Scientist: The target is the bacterial UPF0235 protein UR30_C0007G0024: MLEKLKNHLASNSPTYLRVKVIPKSTKTEIVEILDDETIKIRLNAAPEKGKANIELIAYLSKTFKIPKNNITIISGHATPLKLIKII

The starting binder is an antibody Fv: VH: QVQLVQSGAEVKKPGSSVKVSCKASGGNFDYVSFSWVRQAPGQGLEYLGWIDQIEDDIKYNEKFKGRVTITADKSTSTAYMELSSLRSEDTAVYYCARASLLAGSLDSPYQYWGQGTMVTVSS VL: DVVMTQSPLSLPVTLGQPASISCRSSQSYVDSNGNSRLYWFQQRPGQSPRRLIYKVSNRSSGVPDRFSGSGSGTDFTLKISRVEAEDVGVYYCMQLKQGLLTFGQGTKLEIK

Modelled complex:
Amino acid sequence: MLEKLKNHLASNSPTYLRVKVIPKSTKTEIVEILDDETIKIRLNAAPEKGKANIELIAYLSKTFKIPKNNITIISGHATPLKLIKII
Amino acid sequence: QVQLVQSGAEVKKPGSSVKVSCKASGGNFDYVSFSWVRQAPGQGLEYLGWIDQIEDDIKYNEKFKGRVTITADKSTSTAYMELSSLRSEDTAVYYCARASLLAGSLDSPYQYWGQGTMVTVSS
Amino acid sequence: DVVMTQSPLSLPVTLGQPASISCRSSQSYVDSNGNSRLYWFQQRPGQSPRRLIYKVSNRSSGVPDRFSGSGSGTDFTLKISRVEAEDVGVYYCMQLKQGLLTFGQGTKLEIK
């Protein structure tokens, strides 16, 4: 799962992640990919808008080895369901 | 399973326009791109342009600047390519190809192509 | 602008013998992991293009293992270890750059 996703992101640019976040978790990680292609990610962050988004971008940057400047939340800044552009 | 069904063959006169459709089914309908490629008889593949339906970003091959218009209708998951000011050298089979823009799909890009649309430009 | 150059353009091959097709790009273009975005397509007579190889060396589902891709930088190769009658067609390399597709000229493989 994670390795296939890493390879996909490396092979495709620009590409997008549709992410559903679950805040206030003990660990930041990808939980599953849903049938509608949404990626569920639990976050070790408070639900406050800026904190969850910062944790999410940092996690994606580290996990996929993508500079933070190449990761942009383009929709859903204030909601659990987010659309993220990767370049 | 992703399927791309294109509109039927057309015969056109020089100076007219043609609009080819490409309807996608299967997979994610809202978060896809469409690419257009043509092939003149006995010739290789030639890229025309691309549309990203998420941000409505469109890129064209500079060779066709001003003659190609690419659009899409998200509600029907249908892409369109219109070529104007037709010449005999525009006689070709026109293909569409679809890719999911969502990484979660894990779709292989450009694995699926339409059946092709023959456009013949003759007087 | 990227130019993709294939060699040879015509490739007559005896059944059961190996075949090799070269593709050279005018510019090295790699993804964030350093992997080239280089694809190989097969077009059988009268058919739409079919993707054989993605990301230099990965076979698409349903592609026989007699097909292999290799290369790095600007030089890439498609090999068929033993050519079969069903392999007749035109083979294209293609480089993907931010949604833009650049194809080689094509290599016509024929059984002699």

Where do they meet?

Colleague: Mainly at a target strand carrying Tyr16 and Arg18, and a helix carrying Lys4, Leu5 and His8. Numbering is sequential along each chain. I call binder residues heavy or light, and all others are the target's. In CDR-H3, heavy Leu101 and heavy Ala103 hydrogen-bond backbone to backbone with Tyr16, which CDR-H2 also contacts. All structures and binding changes here come from computation, not measurement.

Scientist: True or false: heavy E55D with heavy L101I strengthens binding.

Colleague: False; predicted binding gets far weaker. Heavy Glu55 hydrogen-bonds to Tyr16 and forms a salt bridge with Lys85, while heavy Leu101 rests against Tyr16. A shorter aspartate may not reach its partners, but the variant cannot be placed reliably, and neither swap can be blamed alone. The start remains the running best.

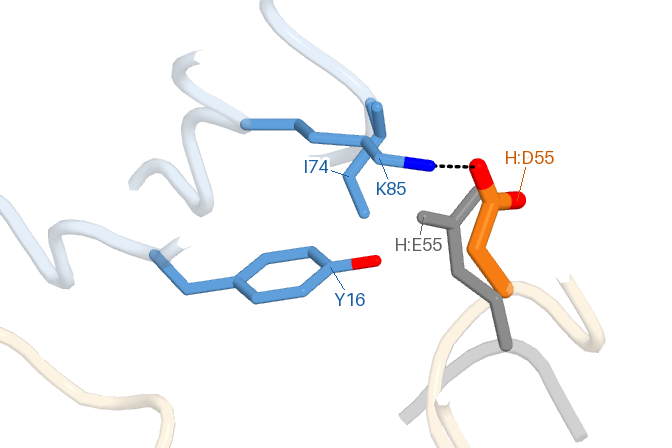
Heavy E55D beside target Tyr16, Ile74 and Lys85, with the old side chain gray, the new one orange and target residues blue. Throughout, dashed lines are the polar contacts of just the one model drawn; the description keeps to bonds found in a majority of the models.

Scientist: Does heavy D52N weaken the interaction?

Colleague: No, the modelled interaction tightens. Heavy Asn52 keeps the aspartate's hydrogen bond to Tyr16, though it no longer packs there. The site plausibly prefers a neutral partner, which costs less to take out of water. This becomes the running best.

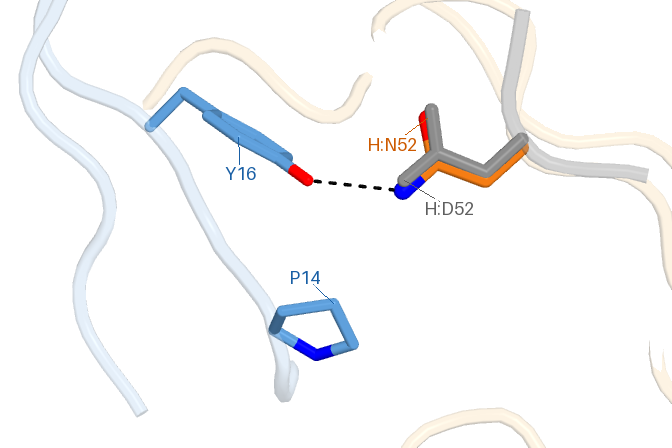
Heavy D52N with target Pro14 and Tyr16.

Scientist: Characterise the effect of light D31V with light N33L.

Colleague: Neutral: predicted binding is about the same. Light Val31 loses a faint contact with Ala10, while light Leu33 settles against Lys65, which the asparagine only grazes. A few contacts form elsewhere, but the greasier loop brings no net benefit, so neither swap stays.

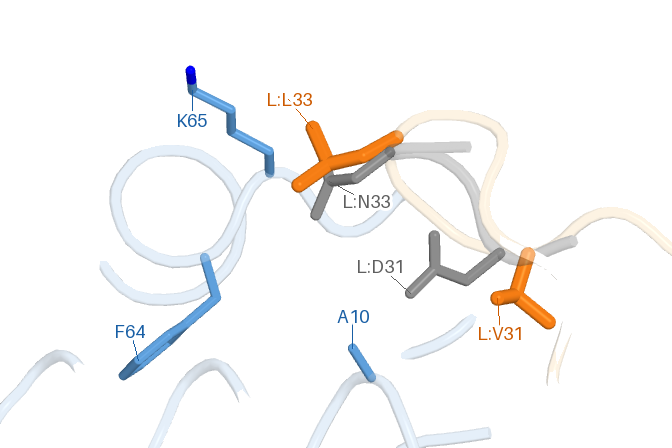
Light N33L and D31V with target Ala10, Phe64 and Lys65.

Scientist: True or false: heavy L106F with light R37Y improves binding.

Colleague: False; computed binding is essentially unchanged. Heavy Phe106 lies against Lys4 as the leucine does. Light Arg37 spans Ser11 to Ser13 and bonds to the Asn12 backbone, whereas light Tyr37 covers Ala10 and Ser11 and bonds to the Ala10 backbone. It looks like an even trade, and the running best stands.

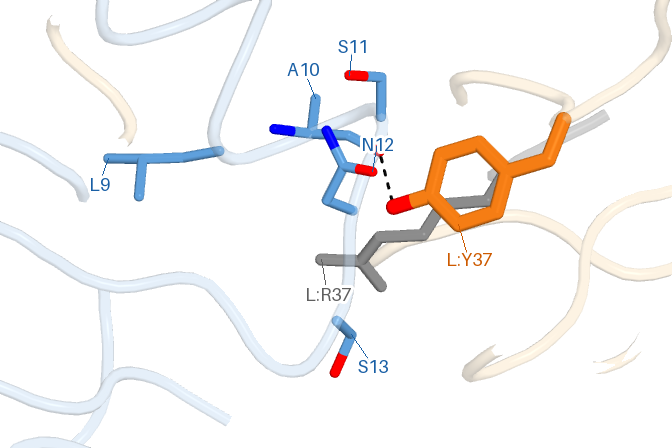
Light R37Y along target Leu9 to Ser13.

Scientist: Do heavy I54F and light N35D weaken the interaction?

Colleague: Yes, they are predicted to weaken it, so both are dropped. Heavy Phe54 keeps the isoleucine's contact with Tyr16 and adds Leu83. Light Asp35 loses a marginal touch on Ala10, and light Arg37 stops packing against Asn12. Either the ring's bulk or the new charge could be responsible.

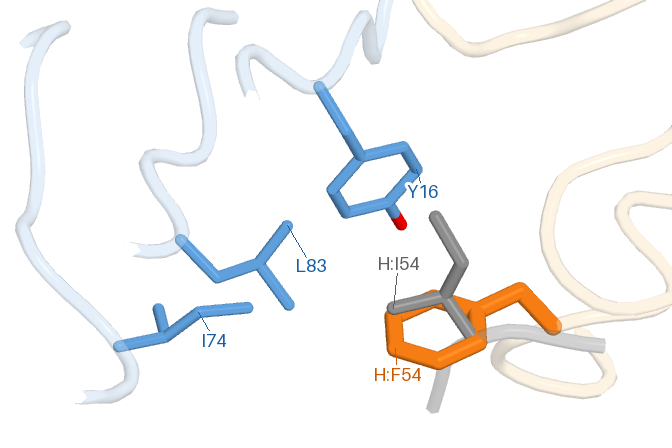
Heavy I54F with target Tyr16, Ile74 and Leu83.

Scientist: How would you characterise heavy L101I with heavy G104R?

Colleague: Strongly unfavourable: predicted binding suffers badly, and neither is kept. Heavy Gly104 sits just within reach of Leu5, Ile33, Glu37 and Ile39. A long, charged arginine may fit that mostly hydrophobic patch poorly, or heavy Ile101 may disturb the pairing with Tyr16. No dependable arrangement of the complex emerges to settle it.

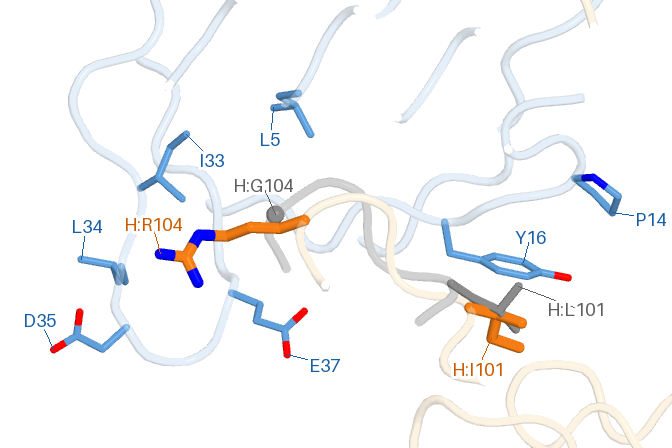
Heavy L101I and G104R with target residues including Leu5, Tyr16, Ile33 and Glu37.

Scientist: True or false: heavy G104L with light R37N strengthens binding.

Colleague: False; expected binding hardly moves. Heavy Leu104 packs against Leu5, Ile33, Glu37 and Ile39, which glycine only skims. But light Asn37 merely brushes Ser11, giving up the arginine's packing and its bond to Asn12. A gain and a loss may be cancelling. The running best is unchanged.

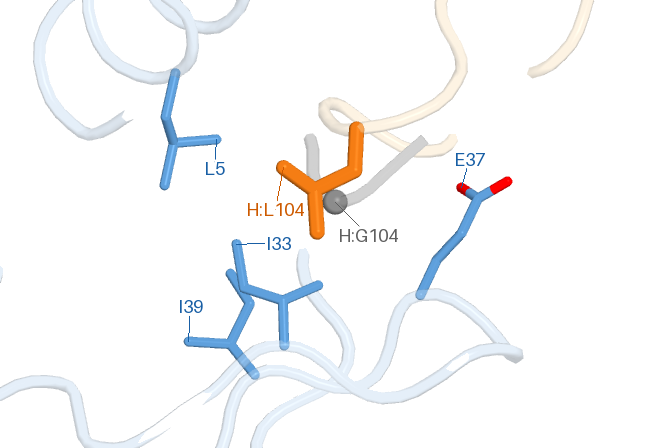
Heavy G104L with target Leu5, Ile33, Glu37 and Ile39.

Scientist: Does heavy P109S with light D31H weaken the interaction?

Colleague: No, it is predicted to tighten. The old residues contact Asn12 and, faintly, Ala10, while neither new one holds a steady contact. The binder shifts, however: heavy Asp107 gains a salt bridge with Lys4, and heavy Ala103 and heavy Leu106 engage His8, though heavy Leu101 loses its bond to Thr15. The benefit seems indirect, perhaps because removing proline lets the loop settle against the helix. Both swaps join the running best.

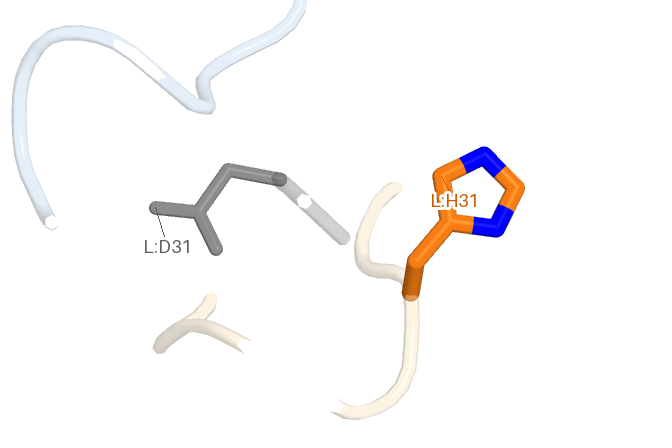
Light D31H, with the old binder laid onto the new pose and no target residue near enough to draw.

Scientist: Characterise the effect of heavy D107Y.

Colleague: Unfavourable: modelled binding suffers. Heavy Asp107 pairs with Lys4 and hydrogen-bonds to His8, while tyrosine finds no lasting partner. Heavy Ala103 also loses its bond to His8. This face of the helix appears to suit a small acid, so the aspartate stays.

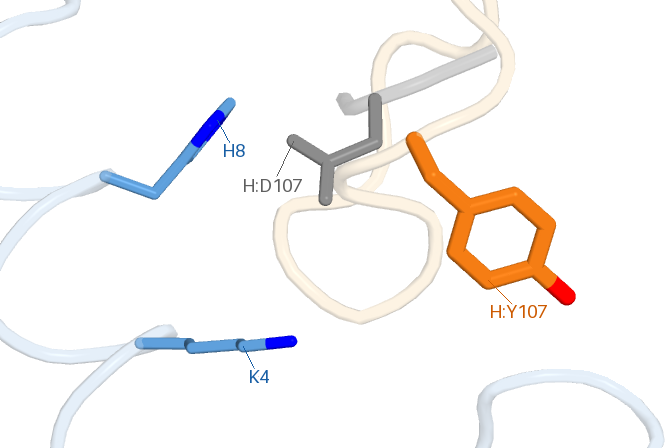
Heavy D107Y with target Lys4 and His8.

Scientist: True or false: heavy L101I with heavy G104A strengthens binding.

Colleague: False; predicted binding gets weaker, and both are set aside. Heavy Ile101 retains the backbone bond and packing with Tyr16, and heavy Ala104 packs only against Glu37. Light Gln98 loses its bond to Ser13. Heavy L101I now appears in three weaker variants, suggesting that branching near the backbone fits poorly, although none isolates it.

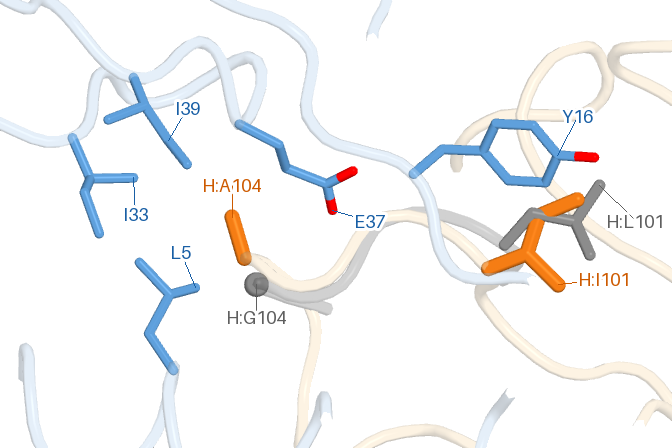
Heavy G104A and L101I with target Leu5, Tyr16, Ile33, Glu37 and Ile39.

Scientist: Does heavy L101F alone weaken the interaction?

Colleague: Yes, the computed interaction is far weaker. Heavy Phe101 keeps both Tyr16 contacts and even adds a backbone bond to Thr15, while light Gln98 again loses its Ser13 bond. These contacts don't explain so large a drop. Leucine's particular shape seems to matter, and it stays.

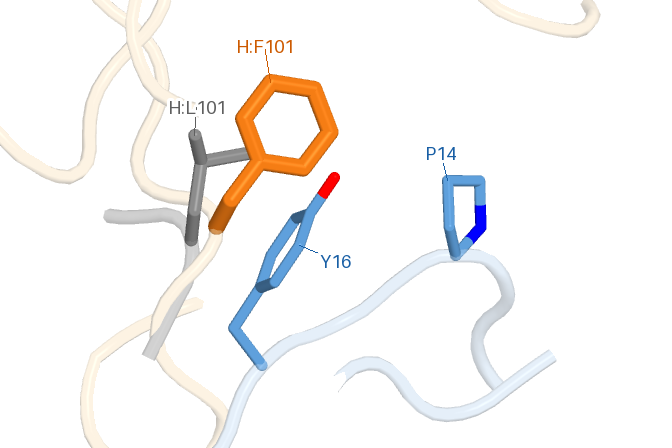
Heavy L101F with target Pro14 and Tyr16.

Scientist: What is the effect of heavy Y31I with heavy N52V?

Colleague: Unfavourable: predicted binding suffers. Heavy Ile31 keeps the tyrosine's contact with Leu83 but trades Arg18 for Tyr16. Heavy Val52 touches Tyr16 but cannot supply the asparagine's hydrogen bond, and the salt bridge to Lys4 also disappears. The added packing probably fails to repay those polar losses, so neither swap is kept.

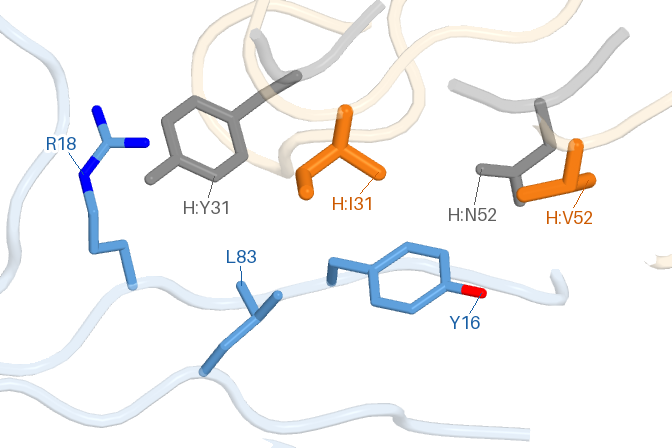
Heavy Y31I and N52V with target Tyr16, Arg18 and Leu83.

Scientist: True or false: heavy G104L with light K97R strengthens binding.

Colleague: True, predicted binding improves, and both enter the running best. Where glycine offers almost nothing, heavy Leu104 nestles against Met1, Leu5, Ile33, Glu37 and Ile39. Light Arg97 only grazes Asn12 and Ser13, like the lysine. Filling the hydrophobic patch is the likelier cause, though it isn't isolated. The earlier, neutral variant with this leucine lacks light Arg37 and precedes the binder's shift, which may explain the difference.

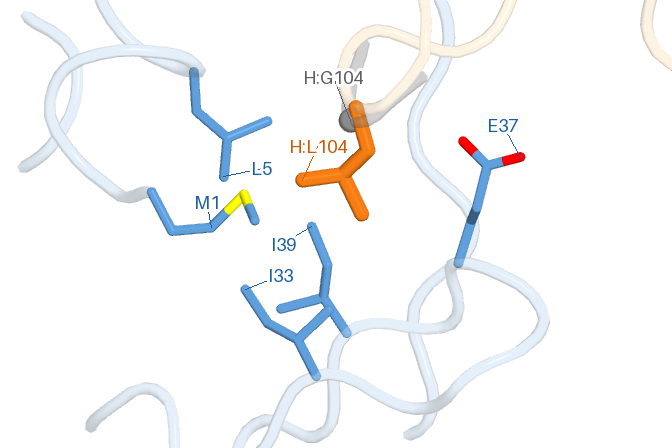
Heavy G104L with target Met1, Leu5, Ile33, Glu37 and Ile39.

Scientist: Does heavy S105H weaken the interaction?

Colleague: Yes, in the prediction it does. Heavy Ser105 holds Glu37 through both its backbone and its side chain. Histidine packs there and keeps a side-chain bond, but loses the backbone one. Serine is probably small enough to allow both, and it stays.

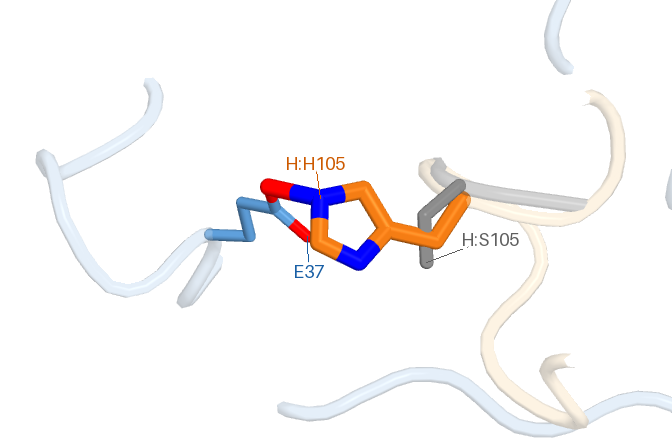
Heavy S105H with target Glu37.

Scientist: Characterise heavy L102H with light N33D.

Colleague: Very unfavourable: modelled binding falls sharply, so both are discarded. Heavy Leu102 spans Tyr16, Arg18 and Glu37, but histidine retains only Glu37. Light Asp33 gives up the asparagine's packing against Ala10 and scarcely reaches Ser11. Lost hydrophobic cover on the strand is a plausible cause, though the new charge may contribute.

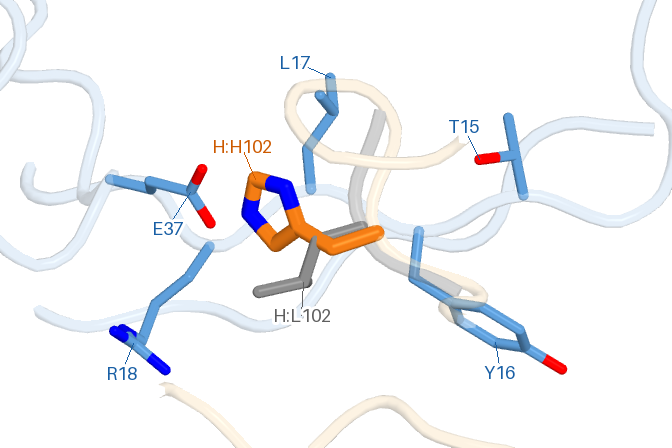
Heavy L102H with target Thr15 to Arg18 and Glu37.

Scientist: True or false: heavy Y31E with heavy N52D improves binding.

Colleague: False; binding is expected to weaken. Heavy Glu31 forms a salt bridge with Arg18, but sacrifices the tyrosine's packing against Arg18 and Leu83. Heavy Asp52 still bonds to Tyr16, yet reverses an earlier favourable swap. The new charge pair apparently cannot cover those costs, and the running best stands.

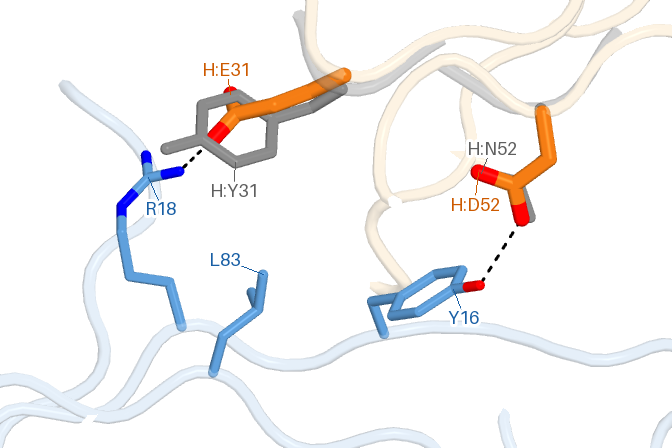
Heavy Y31E and N52D with target Tyr16, Arg18 and Leu83.

Scientist: Do heavy D107L and light Q98L weaken the interaction?

Colleague: Yes, the predicted loss is large, and neither is retained. Heavy Leu107 leans on His8 but loses the aspartate's hydrogen bond there and its salt bridge with Lys4. Light Leu98 keeps the glutamine's backbone bond to Ser13 but not the one to Asn12. Both sites seem to favour polar residues, though their shares can't be separated.

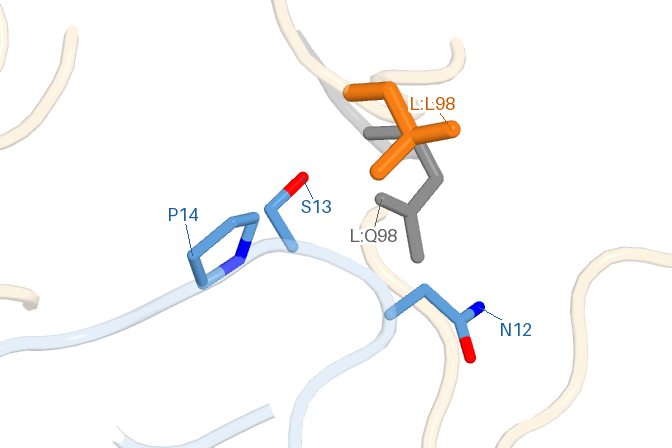
Light Q98L with target Asn12, Ser13 and Pro14.

Scientist: Characterise the effect of heavy I54F with light K55Q.

Colleague: Strongly unfavourable: computed binding is far weaker, so both are dropped. Heavy Phe54 meets Tyr16 and Leu83, which the isoleucine already reaches here. Light Gln55 exchanges the lysine's bond to His8 for one to the Asn7 backbone. Heavy Asp107 also loses its His8 bond, and heavy Glu55 comes off Ile74. Crowding by the ring and a looser hold on His8 may both count.

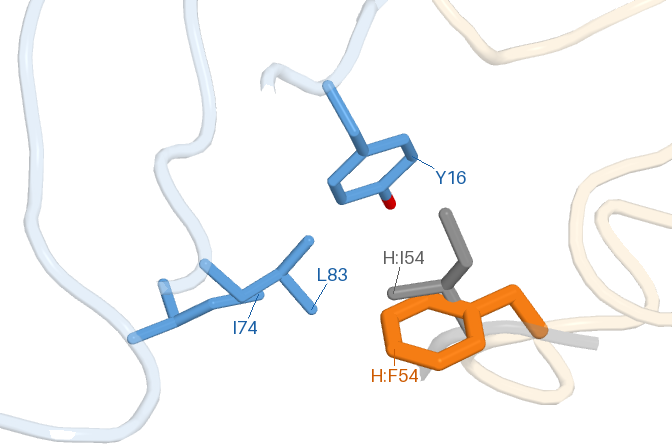
Heavy I54F beside target Tyr16, Ile74 and Leu83.

Scientist: Which design comes out best overall?

Colleague: The one carrying heavy D52N, G104L and P109S with light D31H and K97R. It is predicted to bind far better than the start, with a confidently modelled interface: VH: QVQLVQSGAEVKKPGSSVKVSCKASGGNFDYVSFSWVRQAPGQGLEYLGWINQIEDDIKYNEKFKGRVTITADKSTSTAYMELSSLRSEDTAVYYCARASLLALSLDSSYQYWGQGTMVTVSS VL: DVVMTQSPLSLPVTLGQPASISCRSSQSYVHSNGNSRLYWFQQRPGQSPRRLIYKVSNRSSGVPDRFSGSGSGTDFTLKISRVEAEDVGVYYCMQLRQGLLTFGQGTKLEIK

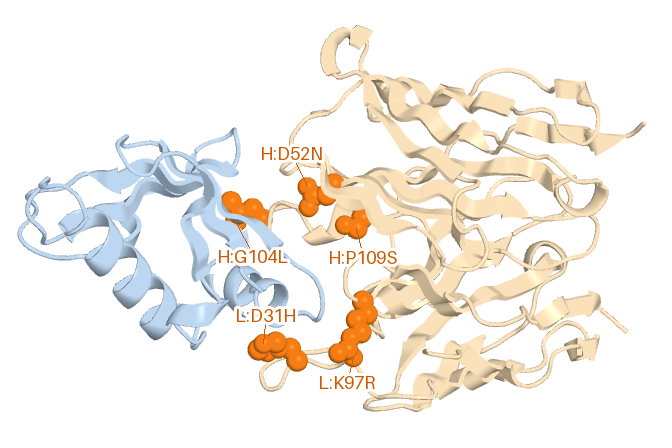
The whole final complex, with the target pale blue, the binder pale orange and side chains that differ from the start as orange spheres.

Scientist: So what does this target want from a binder?

Colleague: The predictions favour an interface centred on Tyr16, with backbone pairing from heavy Leu101 and heavy Ala103, aliphatic packing from heavy Ile54 and heavy Leu102, and hydrogen bonds from neutral heavy Asn52 and from heavy Glu55, which also reaches Lys85. Heavy Tyr31 covers Arg18 and Leu83, and heavy Leu104 fills the patch around Leu5, Ile33 and Ile39. Polar partners complete the site: small heavy Ser105 for Glu37, acidic heavy Asp107 for Lys4 and His8, light Lys55 for His8, and the backbone of light Gln98 for Asn12 and Ser13.

Single swaps argue against aromatic rings at heavy positions 101, 105 and 107. Paired swaps warn, less directly, against isoleucine at heavy 101, phenylalanine at heavy 54, and trading the hydrogen bonds to Tyr16 or His8 for hydrophobic contact. Added bulk looks most useful where it fills open hydrophobic space and leaves those bonds intact.